# Mutating a minibinder against a bacterial DUF4399 domain-containing protein

Target sequence: MSDRTRWWMTAMAVVMIGAVACGGGGEEPMPAEDPMEDAPGPAEDRSSMTPSVGFVSPTDGANVSSPVSMEFIVSNYNVSPVPQEVETPRQGMGHHHVGIDTECLPVGEVVPQGDPWVHFGDGSTTFETMLEPGEHTLTLQLGDDEHRTQEGLCTTVTITVE

Starting binder: MREVRIYSQTFDFGYPPTSEGRARARVDDEEEEVRLRYEDGVGRIRFRGEPIPRLRRRREDFDSYNRLYWDLLLEFLEELR

The predicted pose of the binder on its target:
């Protein structure tokens, strides 16, 4: 029966006392806070809000003229330029894509390079483009650092260009 | 005087080397393609396969690639009219 059990400890604790004596400087590391995660209740704010993307303009059903000016916004998700080297796509972070006259892509697909997609890998949130008169759909699709679509992060509006 | 209008464009603002753009212009009833590329710190434009040397823009002069390419296209329209 080894008393390894207390081996722990005692001795160690004593050593700390010296640290206490420094009261003033202690800088306790912030374990900070290693956050106890005891995460208390649900991290409400961000987890209770579902990530989404949308057009600030134009709105669905809008009548506009060319050039069509667009502004994008995202909620509960972050927009950032694509890194030059991607080892692992960053969680909760991505960039916008606009598809002209096309639909949201299935989740997990890579947004294609080229028409009908415009990639905003520089982190841009605005776009102006010429569109022929008539009805168009504008699809706003967010993709991660590997340009992969994410659940819930796509929307489509229909506009009429005069 | 020419009738020139750009009626569609597609820009790819991926991180280099994918920063390029294409626009479709109608010039006197003929469809033409305009290409834009960002290379070596400079945005440039090609029309009918040939570069237009005077039409150049530096990335640092604009807030985004979109604004740089749009400015190139607007100047291109002015030069063709």
């Amino acid at each position: 029966m080894s008393d390894r059990t207390r081996w722990w400890m005692t001795a160690m604790a004593v050593v700390m006392i010296g640290a206490v004596a420094c009261g003033g400087g202690g800088e306790e590391p912030m374990p900070a806070e290693d956050p106890m995660e005891d995460a208390p209740g649900p991290a409400e704010d961000r987890s209770s809000m579902t990530p989404s993307v949308g057009f600030v303009s134009p709105t669905d059903g809008a009548n506009v003229s060319s050039p069509v000016s667009m502004e994008f916004i995202v909620s509960n998700y972050n927009v950032s330029p694509v890194p030059q080297e991607v080892e692992t796509p960053r969680q909760g972070m991505g960039h916008h894509h606009v598809g002209i006259d096309t639909e949201c892509l299935p989740v997990g697909e890579v947004v294609p390079q080229g028409d009908p997609w415009v990639h905003f890998g520089d982190g841009s949130t605005t776009f102006e483009t010429m569109l022929e008169p008539g009805e168009h759909t504008l699809t706003l699709q967010l993709g991660d650092d590997e340009h992969r679509t994410q659940e819930g992060l796509c929307t489509t509006v229909t506009i009429t260009v005069e | 005087m020419r009738e020139v209008r750009i009626y569609s464009q597609t820009f790819d603002f991926g991180y280099p080397p994918t920063s390029e753009g294409r626009a479709r212009a109608r010039v006197d009833d003929e469809e033409e393609e305009v290409r834009l590329r960002y290379e070596d710190g400079v945005g440039r434009i090609r029309f009918r396969g040939e570069p237009i040397p005077r039409l150049r823009r530096r990335r640092e002069d604009f807030d985004s690639y979109n604004r740089l390419y749009w400015d190139l296209l607007l100047e291109f329209l002015e030069e063709l009219r």

Every structure and every effect on binding described here comes from computation, not from experiment.

## Y15A and W70M

Binder Y15 sits in a loop and W70 in helix 1. Neither has contacts to describe, because the starting design cannot be placed reliably on the target. Are these mutations a help, a hindrance, or neither?

A large predicted help. The binder now docks, with M70 resting against target P67, E128 and M130, and A15 grazing target V82, G121 and D122. A flexible methionine may fit where a rigid tryptophan cannot, though either mutation could be responsible. This mutant becomes the incumbent, the design that subsequent mutants build on and are compared with.

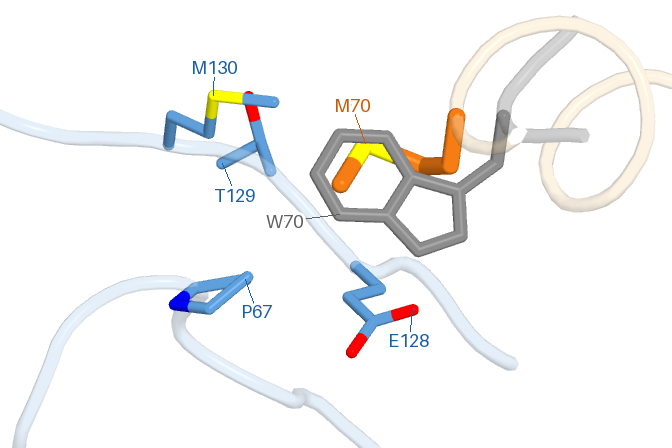
W70M, with the old side chain in gray, the new one in orange, and target P67, E128, T129 and M130 in blue. The close-ups each come from a single predicted structure, whose polar contacts are dashed; the text goes by what most predictions agree on, which may be fewer bonds.

## F11Q, R24N and R26K

In binder strand 1, F11 lies against target V118 and F127 and forms a backbone hydrogen bond with target H119. In strand 2, R24 makes a salt bridge to target D115, and R26 brushes target E132. Does this mutant improve, impair or maintain binding?

It is predicted to impair it severely. No dependable binding mode remains, and the incumbent stays. Replacing a ring that covers hydrophobic residues with a polar amide is a plausible cause, as is removing the salt bridge.

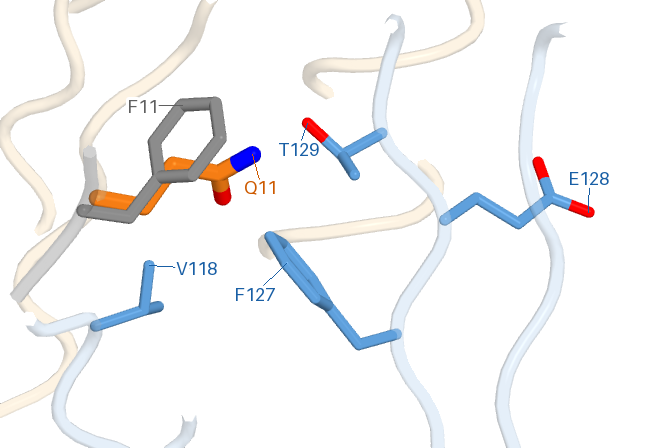
F11Q beside target V118, F127, E128 and T129.

## Q9W and L74W

Binder Q9, in strand 1, contacts target T129 and M130, hydrogen bonding to the former and to the backbone of the latter. L74, in the helix, just reaches target M130. Is binding impaired by two tryptophans?

Yes, heavily, in the prediction. The mutant finds no convincing placement and is dropped. The large rings may crowd the area around target M130, and tryptophan cannot reproduce glutamine's hydrogen bonding.

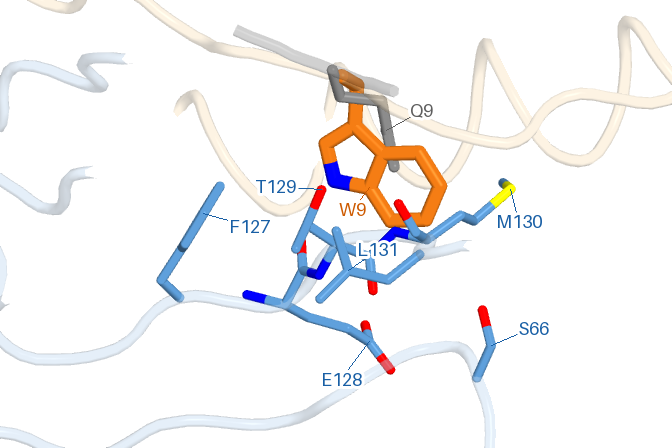
Q9W overlaid on the incumbent's pose, near target T129, M130 and their neighbors.

## S8V, Q9T and L77E

Binder S8 in strand 1 and L77 in the helix both skim target M130, while Q9 bonds to target T129 and M130. Is this mutant worse at binding than the incumbent?

No, it is predicted to be far better, and all three mutations carry forward. V8 forms a backbone-to-backbone hydrogen bond with target M130, T9 hydrogen bonds to target D115, and E77 still skims target M130.

Elsewhere, binder Y7 meets target L131, and R26 gains a salt bridge to target E132. Binder T10 trades its hydrogen bond to target D115 and its packing against P116 for a bond to the target's W117 backbone, while D12 eases off target H119. Valine and threonine are beta-branched residues that favor strands, so they may help strand 1 settle along the target.

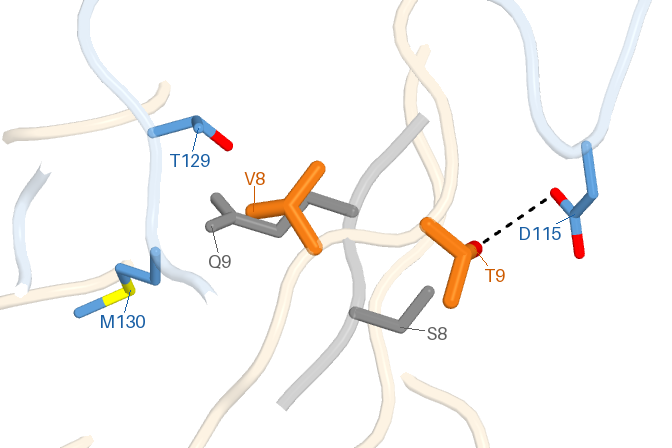
Q9T and S8V with target D115, T129 and M130.

## Y65F, Y69W and D71E

All three positions lie in the binder's helix. Y65 lightly touches target D122, while Y69 and D71 make no lasting contact. Better binder, worse binder, or equivalent?

A better binder, by prediction, and the new incumbent. None of the new side chains consistently touches the target, so the contacts do not explain the gain.

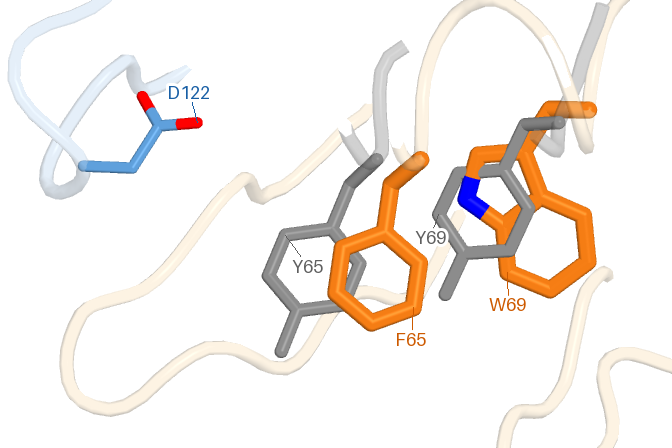
Y65F and Y69W with target D122.

## I6Y and L73D

Binder I6, from strand 1, and L73, from the helix, both press against target M130. Is predicted binding lower or higher after these mutations?

Much lower. The mutant no longer docks reliably, and the incumbent holds. The target's methionine probably prefers compact hydrophobic neighbors: aspartate puts a charge beside it, and tyrosine may be too large.

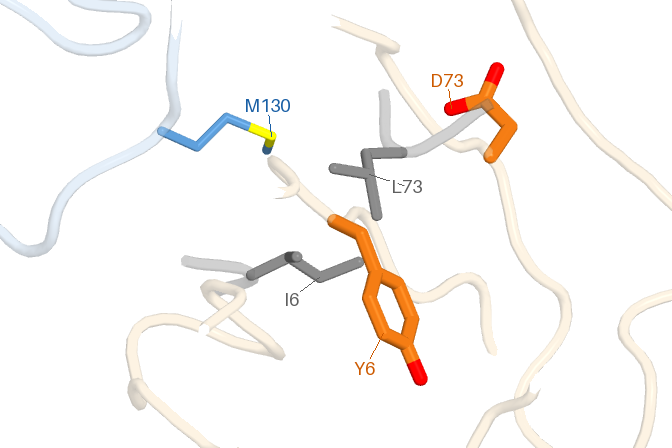
L73D and I6Y superimposed on the incumbent's pose around target M130.

## F11W and F13I

In binder strand 1, F11 and F13 both cover target V118 and F127, and F13 also reaches target F120. Both pair with the backbone of target H119, F13 with G121 and D122 as well. What is the verdict: help, hindrance, or neither?

A major predicted hindrance, so neither mutation is kept. The backbone bonds survive, W11 retains its partners, and binder R67 gains contact with target E128, but I13 no longer reaches target F127. This suggests that side-chain shape matters here, beyond simply being hydrophobic.

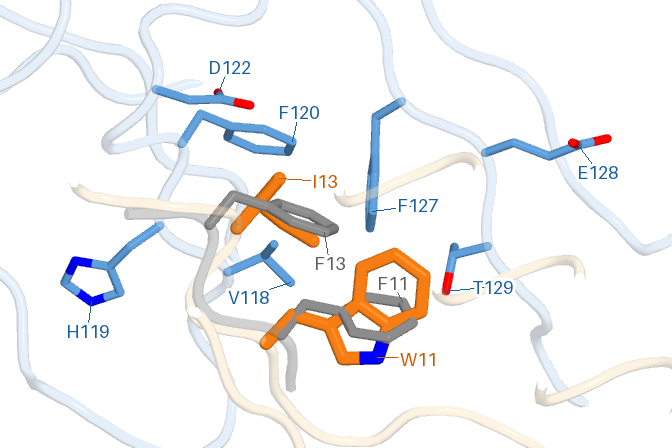
F13I and F11W against target V118, H119, F120, D122 and F127.

## V8F and T9Y

Binder V8 pairs with the backbone of target M130, and T9 now leans on target D115. Do aromatic rings at these strand positions improve, impair or maintain binding?

They are expected to impair it greatly, and the incumbent stands. F8 loses the backbone bond and meets target I100, P116 and L131, while Y9 lies on target F127 and T129. Binder D12 gains packing against target H119 and R24 a salt bridge to target D115, but T10 loses target W117 and F11 loses target V118. The rings seem to pull the strand out of alignment.

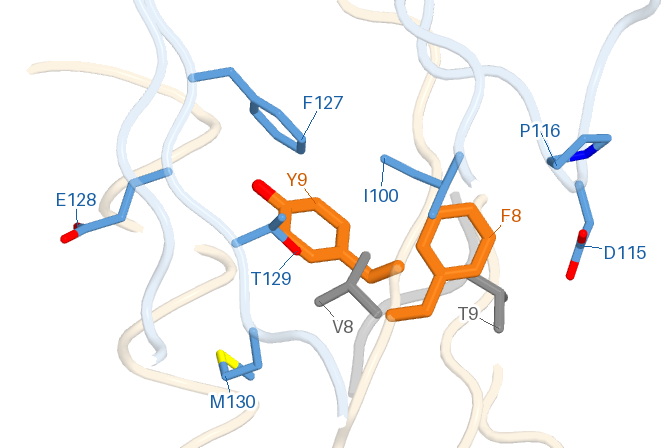
V8F and T9Y among target I100, D115, P116, F127, T129 and M130.

## V8A, N66Y and E77L

Binder V8 bonds to the backbone of target M130, a residue that E77 grazes. From the helix, N66 contacts target F127 and hydrogen bonds to the target's E128 backbone. Is binding impaired in this mutant?

Yes, predicted binding falls sharply. With no trustworthy docking, the mutant is discarded. Tyrosine may be too long to replace asparagine's backbone contact, and alanine favors strands less than valine does, but their effects cannot be separated.

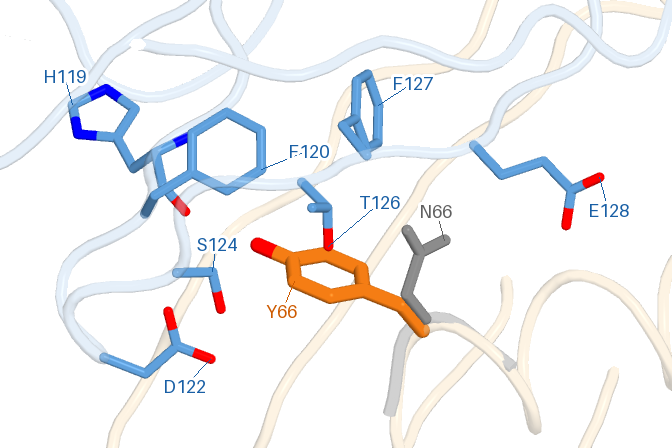
N66Y placed on the incumbent's pose, near target T126, F127 and E128.

## T10I, A15Y and W69M

Binder T10 sits against target G114 and D115 and bonds to the target's W117 backbone. A15 brushes target P81, V82, G121 and D122, and W69 has no regular partner. Is this mutant worse than the incumbent?

Yes, far worse in the prediction, so it is set aside. I10 keeps only target D115, Y15 skims target V82 and Q84, and M69 makes no lasting contact. Binder T9 gains backbone bonds to target T129 and M130, and F13 packs against target H119. However, Y7 loses target L131, F11 loses target V118, and R26 loses its salt bridge. Removing threonine's hydroxyl may let the strand slip.

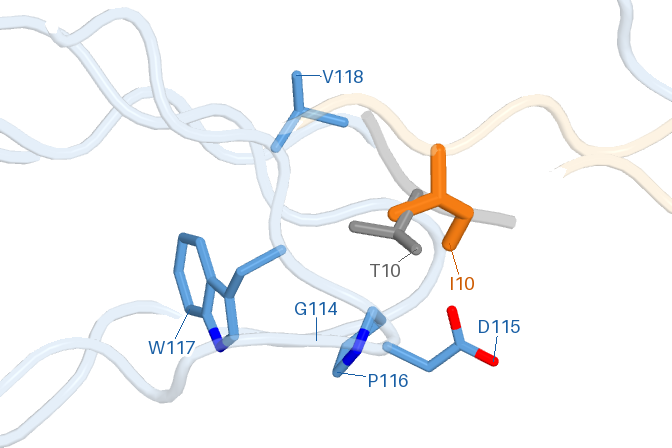
T10I alongside target G114 through V118.

## R5K, D12A and E77D

In binder strand 1, R5 rests on target P133, and D12 just reaches target Q113 and H119. E77 grazes target M130. Do these mutations make a better, worse or equivalent binder?

A much worse one, as computed, leaving the incumbent in place. K5 only brushes target P133, A12 keeps a faint touch on target H119, and D77 has no stable contact. Arginine's flat guanidinium group may suit the proline better than lysine does, but such small contact changes hardly explain so large a drop.

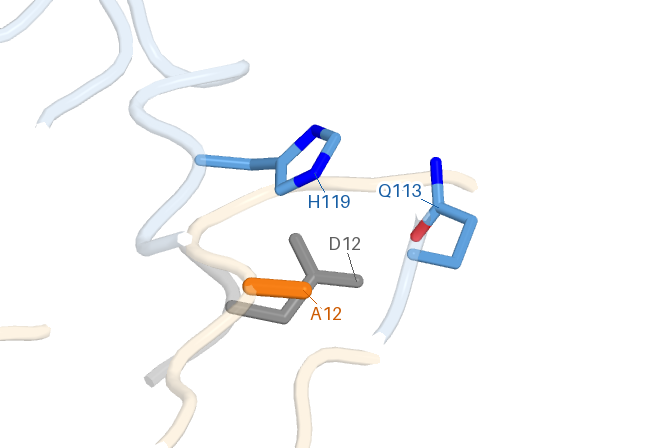
D12A near target Q113 and H119.

## T9F, T10L and M70L

Binder T9 and T10 both contact target D115, with T10 also touching target G114 and bonding to W117. M70 spans target P67, E128, T129 and M130. Is modelled binding lower or higher afterward?

Far lower, and the incumbent remains. F9 lies on target D115 and P116, L10 merely skims target W117, V118 and H119, and L70 misses target T129. Binder R24 gains a salt bridge to target D115, but F11 comes away from target V118 and F127. Extra hydrophobic bulk apparently cannot replace the threonines' fit, though M70L may contribute too.

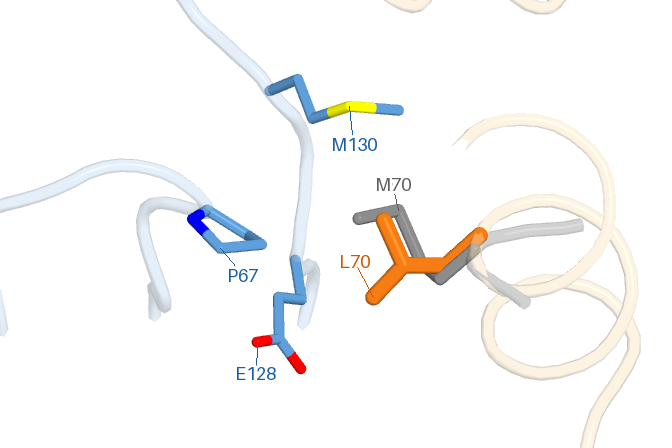
M70L with target P67, E128 and M130, the old binder overlaid on the new pose.

## D12G and M70Q

Binder D12 has only glancing contact with target Q113 and H119, whereas M70 nestles among target P67, E128, T129 and M130. Is this pair a help, a hindrance, or neither?

A serious predicted hindrance. The mutant has no reliable position on the target and is dropped. Glycine may loosen the strand between binder F11 and F13, while glutamine puts a polar group between the target's proline and methionine.

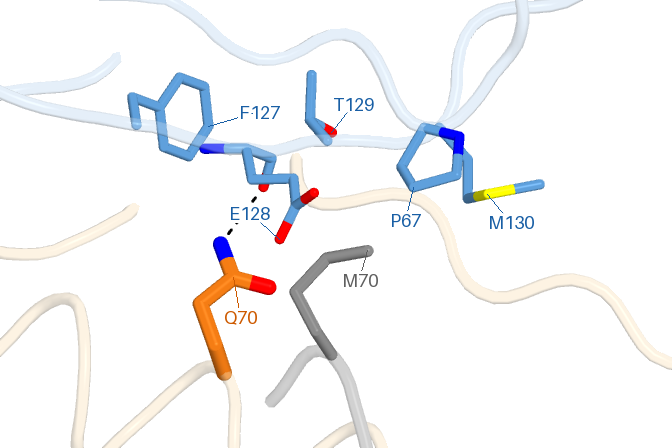
M70Q facing target P67 and F127 through M130.

## R5A and F11E

Binder R5 contacts target P133, and F11 covers target V118 and F127 while pairing with the target's H119 backbone. Would you expect this mutant to improve, impair or maintain binding?

The prediction is that it impairs binding badly, so the incumbent stays. The binder shifts: A5 loses its contact, E11 lies only against target H119, and T10 lets go of target G114, D115 and W117. A carboxylate is probably a poor match for the hydrophobic patch that phenylalanine covers.

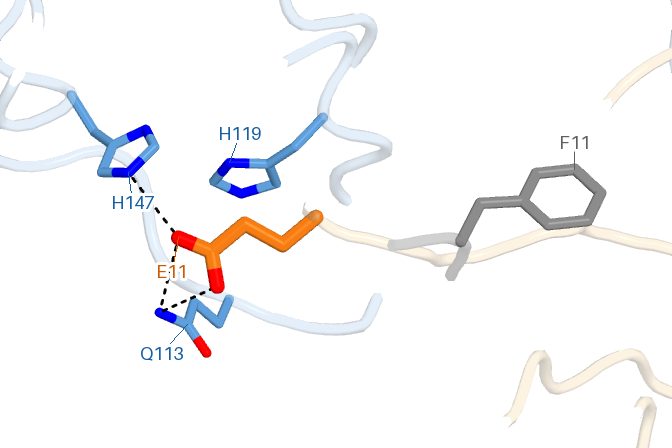
F11E with target Q113, H119 and H147, the old binder superimposed on the new pose.

## V8L, F13H and E77V

Binder V8 pairs with target M130, which E77 brushes. F13 sits on target V118, F120 and F127, with backbone bonds to target H119, G121 and D122. Is binding impaired by these mutations?

Yes, the computed loss is large, and none is kept. L8 moves to target I100, H13 moves to target H147, and V77 has no consistent partner. Binder R24 finds target D115, but R5, Y7 and T10 lose target P133, L131 and G114, respectively. The more polar histidine and the loss of beta-branching at position 8 may both help unseat the strand.

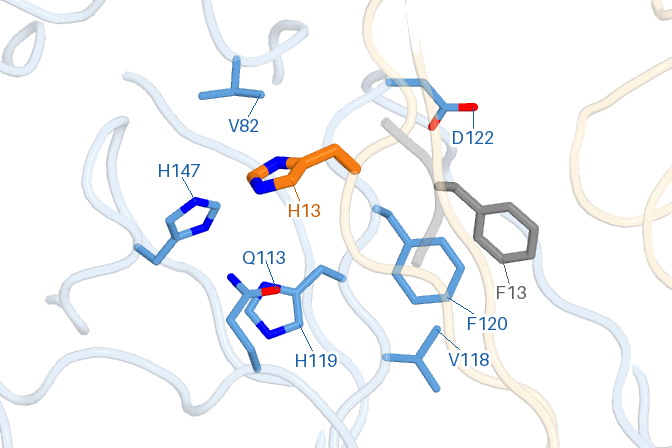
F13H among target V118, H119, F120, D122 and H147.

## I6V, F13Y and R26G

Binder I6 touches target M130, F13 covers target V118, F120 and F127, and R26 forms a salt bridge with target E132. Is this mutant worse at binding than the incumbent?

Yes, it is predicted to be much worse. No credible complex emerges, and the incumbent holds. Tyrosine's hydroxyl may not fit the hydrophobic patch, but valine also offers less reach, and glycine removes the salt bridge and could weaken strand 2.

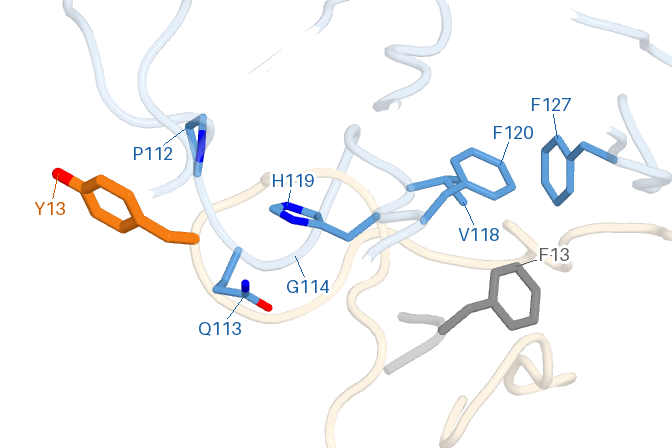
F13Y overlaid on the incumbent's pose, near target V118, H119, F120 and F127.

## R22E, L74Y and E77Q

Binder R22, in strand 2, grazes target D115. In the helix, L74 presses on target M130 and E77 just reaches it. Better binder, worse binder, or equivalent?

A worse binder, by prediction, though the drop is less drastic. Y74 still contacts target M130, while E22 and Q77 have no lasting contacts. Reversing a positive charge near target D115 may be unfavorable, or tyrosine may fit the methionine less well. The incumbent is retained.

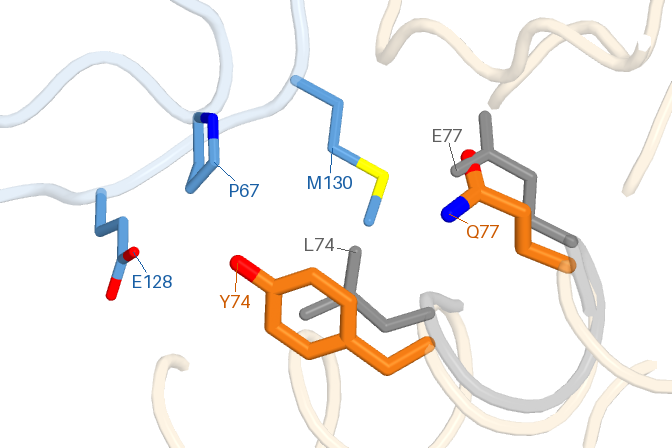
L74Y and E77Q beside target P67, E128 and M130.

## The best design

The best design carries S8V, Q9T, Y15A, Y65F, Y69W, W70M, D71E and L77E. It is predicted to bind far better than the start, through a confidently modelled interface.

Final binder: MREVRIYVTTFDFGAPPTSEGRARARVDDEEEEVRLRYEDGVGRIRFRGEPIPRLRRRREDFDSFNRLWMELLLEFEEELR

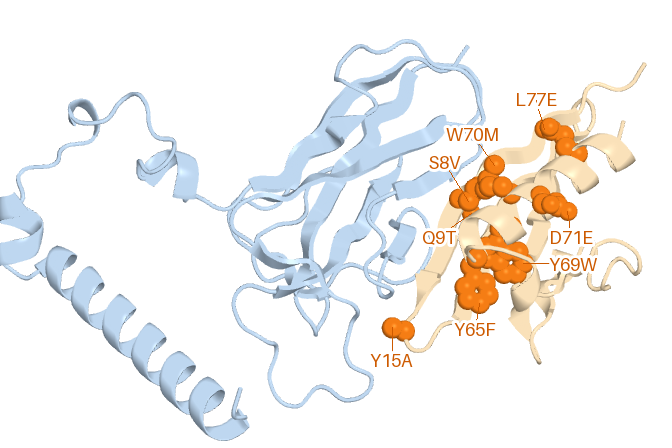
The whole final complex, with the target in pale blue, the binder in pale orange, and side chains that differ from the start as orange spheres.

## What this target wants from a binder

The predictions favor a binder strand that hydrogen bonds to the target's backbone: V8 to target M130, T10 to target W117, and F11 and F13 to the stretch from target H119 to D122. Small beta-branched residues do best at binder positions 8 to 10, and phenylalanines at 11 and 13, over the hydrophobic patch of target V118, F120 and F127.

They also favor nonaromatic, hydrophobic side chains around target M130, supplied by binder I6, M70, L73 and L74. At the edges, binder N66 bonds to the target's E128 backbone, R26 pairs with target E132, and R5, Y7 and P16 rest on target P133, L131 and Q84, respectively.

The predictions argue against large rings at binder positions 6, 8, 9 and 66, polar or charged replacements at 11, 13, 70 and 73, and glycine in the strands. Because every mutant combines mutations, these preferences are inferences about individual positions. Throughout, new contacts fail to rescue predicted binding when F11 or F13 loses part of its hold on the hydrophobic patch.